Biochemist: How can a small protein grip a site that mixes greasy side chains, charges and backbone groups in need of hydrogen-bond partners? That is the problem posed by YwnH, a putative bacterial phosphinothricin acetyltransferase.

The target sequence is: MTADTEPVSVEDRRQWFLNHSEKRPLYVKTDEDGNIYGWLSFETFYGRPAYNGTVEMSIYLNQDYRGKGLGSLFLQEAIDLAPSLGIRTLLAFIFGHNEASIRLFKKHGFETWGHLPRIAEMDGSRYDLDILGKEL

The starting minibinder, our first baseline, is: MFSRIYYLRYIESEGKSFLFDPNGKKIIKYVAKTIDEMLDELLEVAESSDDGLTINSAFRRRR

The two are predicted to dock like this:
């Protein structure tokens, strides 16, 4: 029995959503009809006071909206907004094989600050995790 | 090409999420949604491709 390996529950996702605030916002991009095609979140990193100026950034873009420069625009908009929220450091967690995303983040001034080999396990396979960072 | 950024905020007293522009003005024409409706929409975006741009533990599980 391994409770630590349970799938993410509906309750855990609700709590994730509810933890967003003015200082840790959840940004969205919508089409003209109000359908969300992309979202970006700022989340508290580690949860200790010494890290209050550091956030994990997550960004997702609908597949149909890729390849049009929209991810780059969205990422830069979030970078520009972050200082006003008291954020001094951005972290992004990206699979090491996701070369396109790593290139995107590096184009926007992120650097590889960490490489954690084989620490992610999914469906019987192991994957590297890259941690990209940017000081504001 | 509509590319305006908004932020979502859950308003506990109303039990619903609303969109706001970067200046904090509520977007009145946008229909407010429950947490479950918003999570479904966010999940649909995340699942639209095999790889997200980033990893988020709340959405990293695949079906």
């Amino acid at each position: 029995m391994t409770a630590d390996t349970e799938p993410v529950s509906v309750e855990d996702r609700r709590q994730w959503f509810l933890n967003h605030s003015e200082k840790r916002p959840l940004y969205v991009k919508t089409d003209e009809d109000g359908n969300i095609y992309g979202w970006l979140s700022f989340e508290t990193f580690y949860g200790r006071p010494a890290y209050n100026g550091t956030v994990e950034m997550s960004i997702y873009l609908n597949q149909d909206y890729r390849g049009k420069g929209l991810g780059s625009l969205f990422l830069q908009e979030a970078i520009d907004l972050a200082p006003s929220l008291g954020i001094r450091t951005l972290l992004a967690f990206i699979f090491g094989h996701n070369e396109a995303s790593i290139r995107l983040f590096k184009k926007h001034g992120f650097e590889t600050w960490g490489h954690l080999p084989r620490i992610a396990e999914m469906d019987g396979s192991r994957y590297d995790l890259d941690i990209l960072g940017k000081e504001l | 090409m509509f590319s305006r950024i908004y932020y979502l905020r859950y308003i506990e007293s109303e039990g619903k999420s609303f969109l706001f522009d970067p200046n904090g003005k509520k977007i009145i024409k946008y229909v407010a949604k429950t947490i479950d409706e918003m999570l479904d929409e966010l999940l649909e975006v995340a699942e639209s491709s095999d790889d997200g741009l980033t990893i988020n533990s709340a959405f990293r599980r695949r079906r």

Structural biologist: Every structure and outcome here is computed, with no laboratory measurement behind it. In the model, the binder pairs its first strand with a target strand, lays a helix across the target's Phe17 and Trp39, and extends its tail toward the target's Phe93.

Biochemist: What does the first step, F2M+V45E+N56I, do?

Structural biologist: Binder Phe2 touches target Asp31 and Glu32, helical Val45 nestles among target Ile36, Tyr37, Trp39, Tyr60 and Leu61, and tail residue Asn56 hydrogen-bonds to target Glu43 and Ser58. Predicted affinity falls. Met2 makes little contact, Glu45 trades most of that cluster for hydrogen bonds to target Tyr60 and Asn62, and Ile56 shifts to target Phe93. Adding charge to a greasy spot and removing polar bonds could both cost.

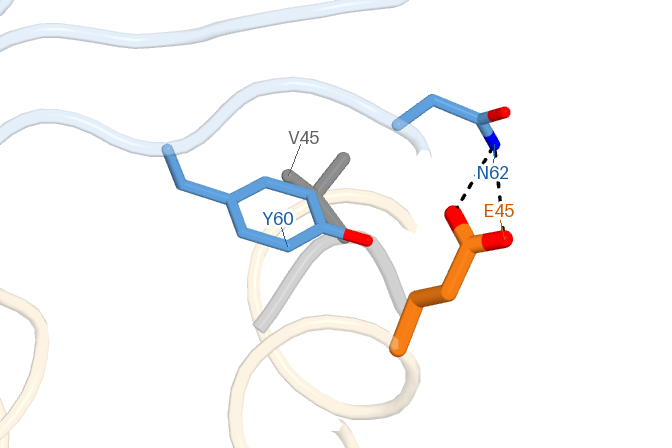
V45E beside target Tyr60 and Asn62, with the old binder laid onto the new pose, the old side chain gray, the new one orange and target residues blue. Only one of the repeated predictions is pictured each time, with dashes for its possible hydrogen bonds; some don't hold up in repeat predictions, and the text doesn't count them.

Biochemist: And Y6M+F59Y+R61Q?

Structural biologist: Strand residue Tyr6 pairs backbones with target Val28, the tail's Phe59 rests on target Trp16 and Trp39, and Arg61 has no lasting partner. The step is expected to hurt. Met6 and Tyr59 keep those contacts, adding target Thr30 and Arg13, while Gln61 stays free. Contacts lost around target Gln63 may matter, but the cause is unclear.

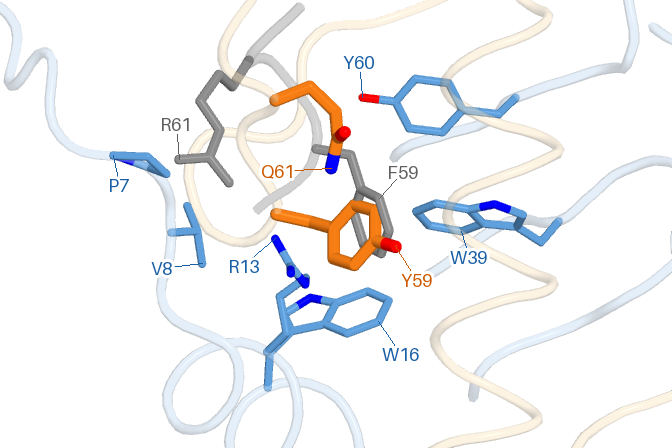
F59Y and R61Q near target Arg13, Trp16 and Trp39.

Biochemist: What about L53Y+R60M?

Structural biologist: In the tail, Leu53 lies against target Ile59 and Leu104, and Arg60 grazes target Met122. Predicted affinity holds steady. Tyr53 also reaches target Leu61, and Met60 settles on Met122. There seems to be room for a ring, without evident reward.

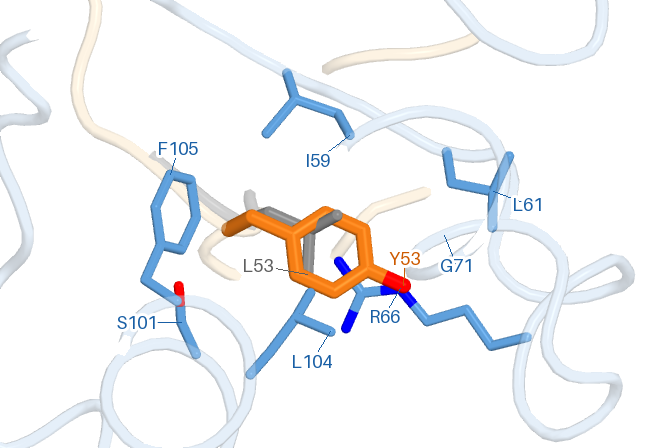
L53Y among target Ile59, Leu61 and Leu104.

Biochemist: How does I35L+D51Y+I55P fare?

Structural biologist: Helical Ile35 covers target Arg14, Phe17 and Leu18. In the tail, Asp51 bonds through its backbone to target Arg66, and Ile55 contacts target Phe93, Ile94 and Phe95. Predicted binding barely moves. Leu35 keeps the same partners, Tyr51 finds target Ile59, Leu61 and Leu104, and Pro55, lacking an amide hydrogen, loses the backbone bond to Phe93. Gains and losses may cancel.

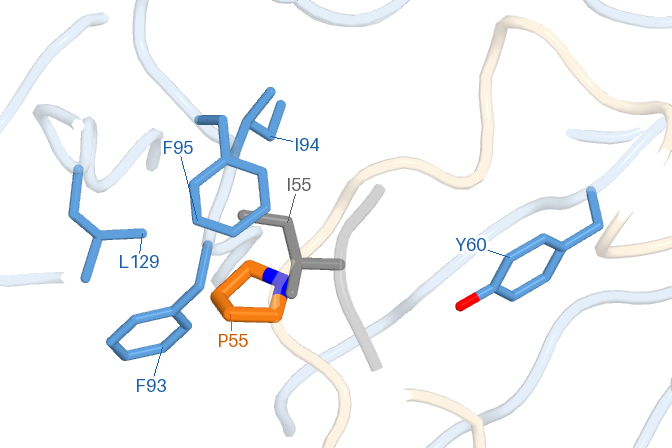
I55P beside target Phe93, Ile94 and Phe95.

Biochemist: And L8M+I35Y+A58G?

Structural biologist: Strand residue Leu8 meets target Phe17, Leu26 and Val28, Ile35 covers the neighbouring helix, and the tail's Ala58 touches target Trp16 and bonds to Arg13. This is predicted to diminish binding. Met8 stops packing against Leu26, Tyr35 gives up target Leu18 while bonding to Arg14's backbone, and Gly58 lets go altogether. Thinner hydrophobic packing is a plausible cause.

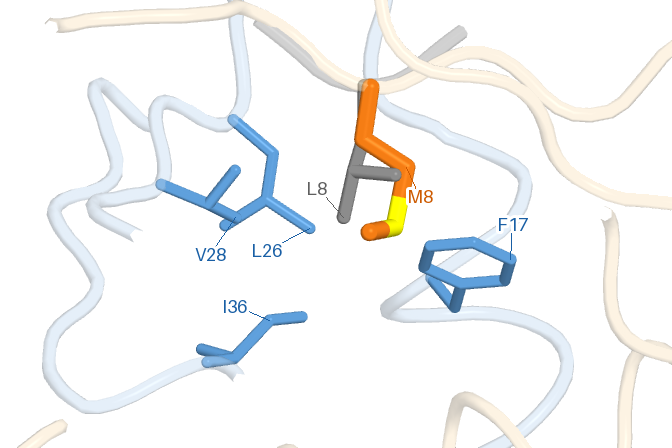
L8M near target Phe17, Leu26 and Val28.

Biochemist: What happens with L43D+S57E?

Structural biologist: Helical Leu43 only brushes target Arg13, and the tail's Ser57 has no stable contact. Predicted affinity decreases. Asp43 does form a salt bridge with Arg13, while Glu57 skims target Val8. The contacts don't explain the loss, though aspartate suits helices poorly and charges are costly to strip of water.

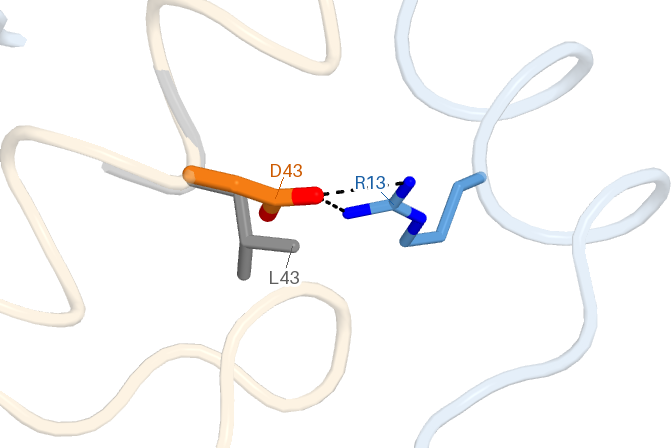
L43D beside target Arg13.

Biochemist: And I35P+L53F?

Structural biologist: Ile35 starts on target Arg14, Phe17 and Leu18, and Leu53 on target Ile59 and Leu104. Predicted affinity is essentially unchanged. Pro35 retains Phe17 and Leu18, while Phe53 adds target Leu61 and a backbone bond to Ile59. Both positions appear to accept varied nonpolar shapes.

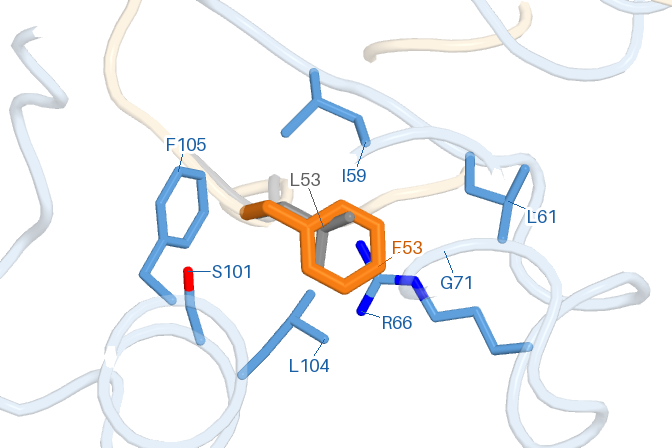
L53F among target Ile59, Leu61 and Leu104.

Biochemist: What of L39M+V45L?

Structural biologist: Helical Leu39 spans target Arg13, Arg14, Trp16 and Phe17, and Val45 occupies the cluster around target Trp39. The pair is expected to hurt. Met39 loses Arg14 and Trp16. Leu45 keeps its partners and adds target Gly38, but binder Ser48 leaves target Asn62 and Gln63, so the extra bulk may nudge the helix.

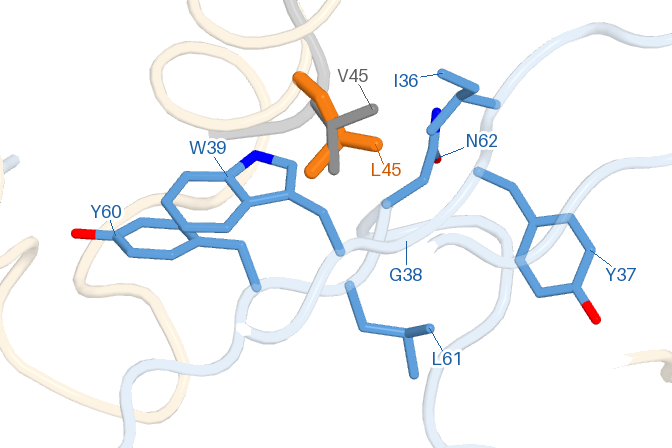
V45L among target Ile36, Trp39, Tyr60 and Leu61.

Biochemist: And I5Y+Y30K+L42Q?

Structural biologist: Ile5, just before the first strand, sits against target Tyr27, Phe74 and Glu77. Strand residue Tyr30 touches target Gly34, and helical Leu42 lies among target Trp16, Phe17, Ile36 and Trp39. Predicted affinity falls sharply. The model cannot place this binder reliably, so new contacts are unknown. Crowding at position 5 or polarity at 42 could be responsible.

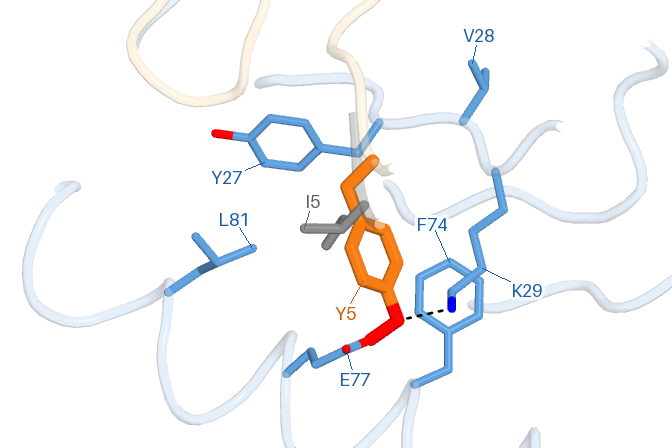
I5Y with target Tyr27, Phe74 and Glu77.

Biochemist: How about L43K+L53Y?

Structural biologist: Leu43 is at the edge of target Arg13, and Leu53 on target Ile59 and Leu104. Predicted binding stays level. Lys43 brings a like charge near Arg13, and Tyr53 adds target Leu61 and Arg66. Since the opposite charge brought no evident benefit, simple charge matching seems a poor guide at 43.

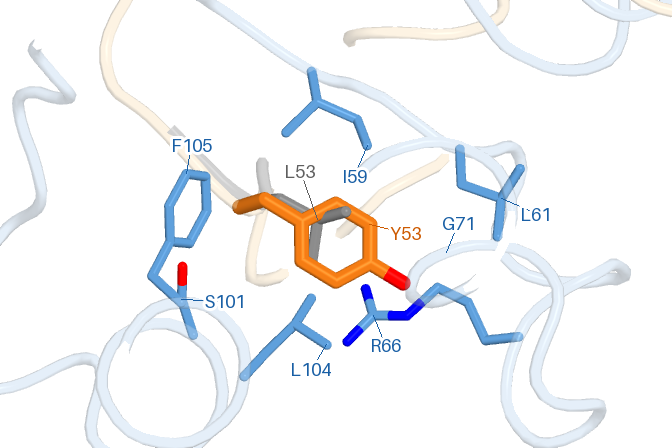
L53Y near target Ile59, Leu61, Arg66 and Leu104.

Biochemist: What does R4K+Y7I+A58Y do?

Structural biologist: Arg4 skims target Val28, Lys29 and Thr30, strand residue Tyr7 leans on target Tyr27, and Ala58 touches target Trp16. This is predicted to boost binding, and it becomes the baseline. Lys4 and Ile7 keep the same partners, while Tyr58 covers target Asp12 as well as Trp16. The broader ring may help, and isoleucine favors strands, but neither effect is isolated.

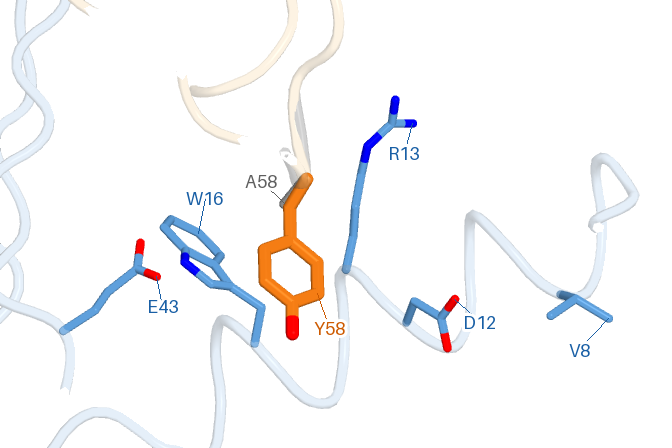
A58Y beside target Asp12, Arg13 and Trp16.

Biochemist: And S48M+D51V+L53Q?

Structural biologist: Ser48, ending the helix, touches target Asn62 and bonds to Gln63. Asp51's backbone binds target Arg66, and Leu53 now contacts target Ile59, Arg66 and Leu104. Predicted affinity decreases. Met48 keeps only a backbone bond to Gln63, Val51 merely rests on Arg66, and Gln53 abandons Ile59 and Leu104 for target Tyr60. That patch probably prefers a hydrophobic partner.

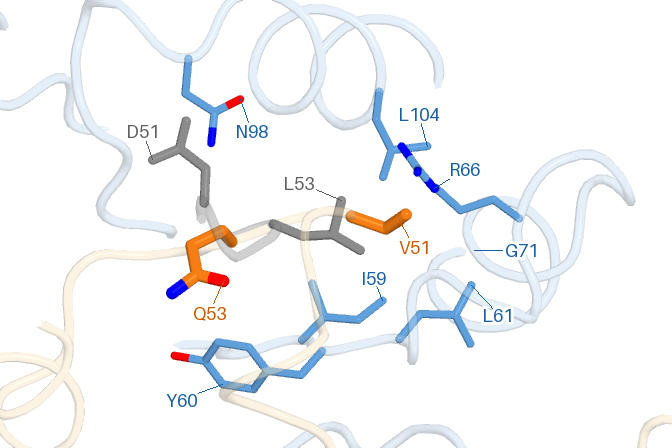
L53Q and D51V near target Ile59, Tyr60, Arg66 and Leu104.

Biochemist: What about S3T+Y30R?

Structural biologist: Ser3, in the opening loop, bonds through its backbone to target Lys29, and Tyr30 touches target Asp33 and Gly34. Predicted affinity rises, so both substitutions join the baseline. Thr3 keeps the bond and reaches target Leu73, plausibly with its added methyl, whereas Arg30 has no persistent partner. Binder Ile7 and Pro22 also pick up target Pro25 and Leu81, so the gain may be spread out.

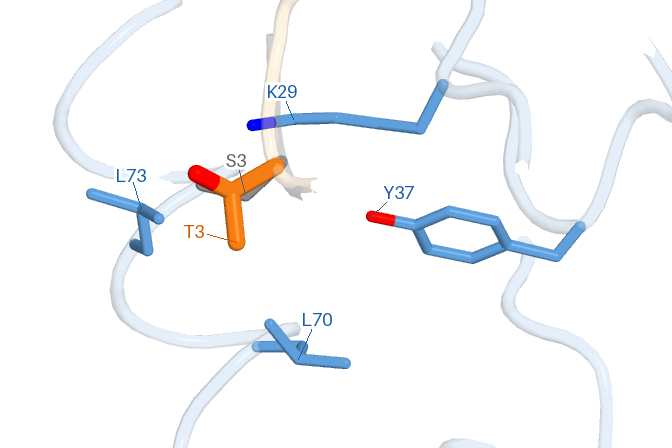
S3T near target Lys29 and Leu73.

Biochemist: And M1Q+I5L+L43V?

Structural biologist: Met1 lies on target Lys68 and Leu70, Ile5 on target Tyr27, Lys29, Phe74 and Glu77, and Leu43 now on target Arg13. No real change in binding is expected. Gln1 loses its hold, but Leu5 and Val43 preserve their contacts, suggesting that similar aliphatic side chains can stand in.

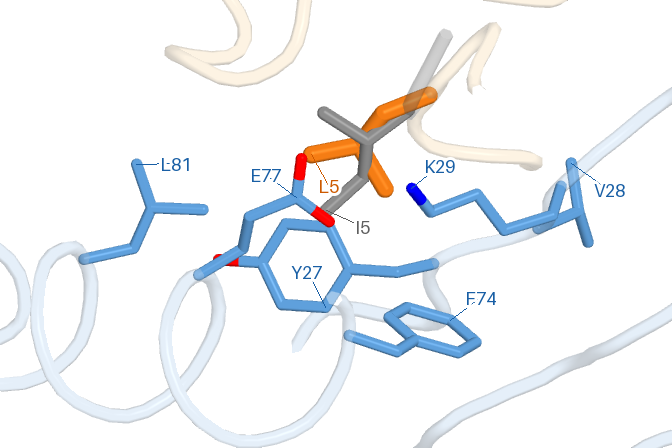
I5L among target Tyr27, Lys29, Phe74 and Glu77.

Biochemist: How does I5H+V45L do?

Structural biologist: Ile5 fills that same spot by target Phe74, and Val45 the cluster around target Trp39. The step is predicted to diminish binding greatly. His5 loses target Phe74 and Glu77 and touches Leu81 instead, while Leu45 keeps valine's partners. A polar ring may fit position 5 badly, though Leu45 also featured in an earlier decline.

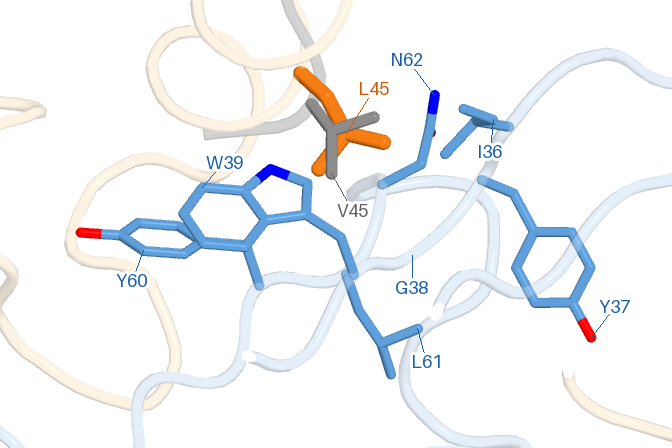
V45L with target Ile36, Tyr37, Trp39, Tyr60 and Leu61.

Biochemist: And F2K+T3D+I7Y?

Structural biologist: Phe2 contacts target Asp31, Glu32 and Tyr37, Thr3 touches target Leu73, and Ile7 meets target Pro25 and Tyr27. Predicted affinity decreases steeply. Lys2 retains only Glu32, Asp3 exchanges Leu73 for a hydrogen bond to Tyr37, and Tyr7 loses Pro25. Charges probably replace this packing poorly, and restoring tyrosine may undo an earlier gain.

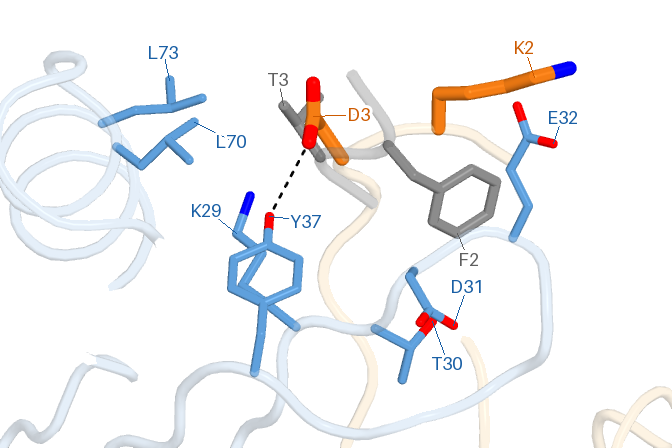
T3D and F2K near target Glu32, Tyr37 and Leu73.

Biochemist: What happens with I5H+N56Q+Y58E?

Structural biologist: Ile5 rests by target Phe74, Asn56 bonds to target Glu43 and Ser58, and Tyr58 covers target Asp12 and Trp16. This is expected to hurt badly. His5 again loses Phe74 and Glu77, the longer Gln56 misses Ser58, and Glu58 leaves Trp16 while staying beside Asp12. Repulsion between those acids may compound the lost packing.

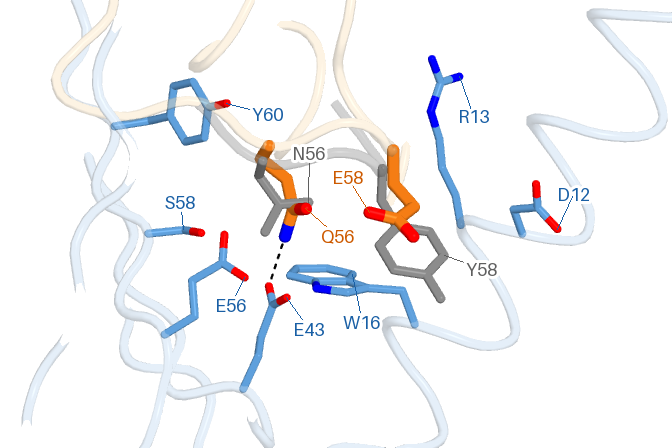
N56Q and Y58E near target Asp12, Trp16, Glu43 and Ser58.

Biochemist: And T3L+I5Q+Y6M?

Structural biologist: Thr3 touches target Leu73, Ile5 lies between target Tyr27, Lys29, Phe74 and Glu77, and Tyr6 pairs with target Val28. Predicted affinity falls a long way. Leu3 misses Leu73 despite its size, Gln5 loses Lys29, and Met6 keeps the pairing and adds target Thr30. An amide against Phe74 may be unfavorable, but Met6 also accompanied a previous loss.

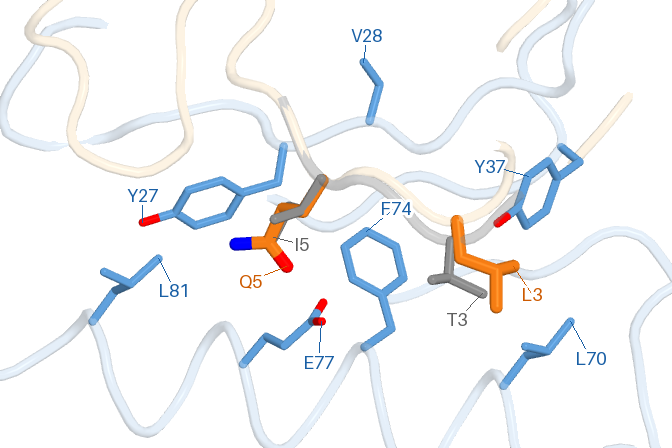
I5Q and T3L near target Tyr27, Phe74 and Glu77.

Biochemist: Which design comes out best overall?

Structural biologist: The one carrying S3T+R4K+Y7I+Y30R+A58Y. Its modelled interface is confident, and its predicted affinity is far above the starting design's.

Its sequence is: MFTKIYILRYIESEGKSFLFDPNGKKIIKRVAKTIDEMLDELLEVAESSDDGLTINSYFRRRR

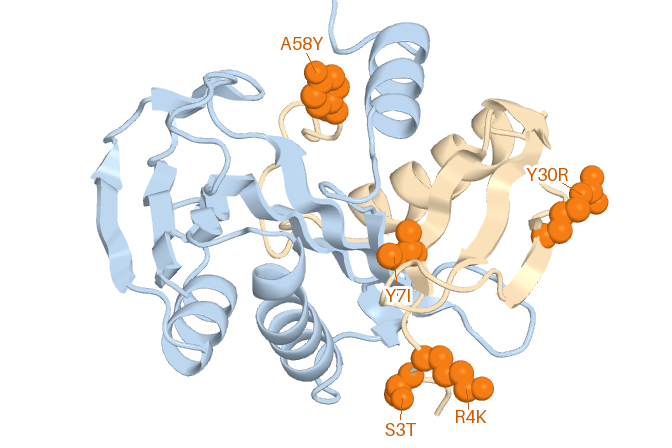
The final complex, with the target pale blue, the binder pale orange and side chains that differ from the start as orange spheres.

Biochemist: So what does this target want from a binder?

Structural biologist: Because the substitutions came in groups, the lessons for individual positions are inferences. The predictions favor a strand paired with target Leu26 and Val28, with isoleucine or leucine at binder position 5 against target Tyr27 and Phe74. Around it, they favor binder Phe2, Thr3, Ile7 and Leu8.

On the helix, they favor leucines at 39 and 42 across the target's aromatic patch of Trp16, Phe17 and Trp39, and a compact valine at 45. In the tail, they favor a hydrophobic or aromatic residue at 53, Asn56 bonding to target Glu43 and Ser58, and Tyr58 and Phe59 on target Trp16. Binder positions 35 and 43 allow some variety.

They disfavor charge at binder positions 2, 3, 45 and 58, polar groups at 5, 42 and 53, and extra bulk at 5 or 45. Above all, they argue against giving up snug hydrophobic packing for a new hydrogen bond.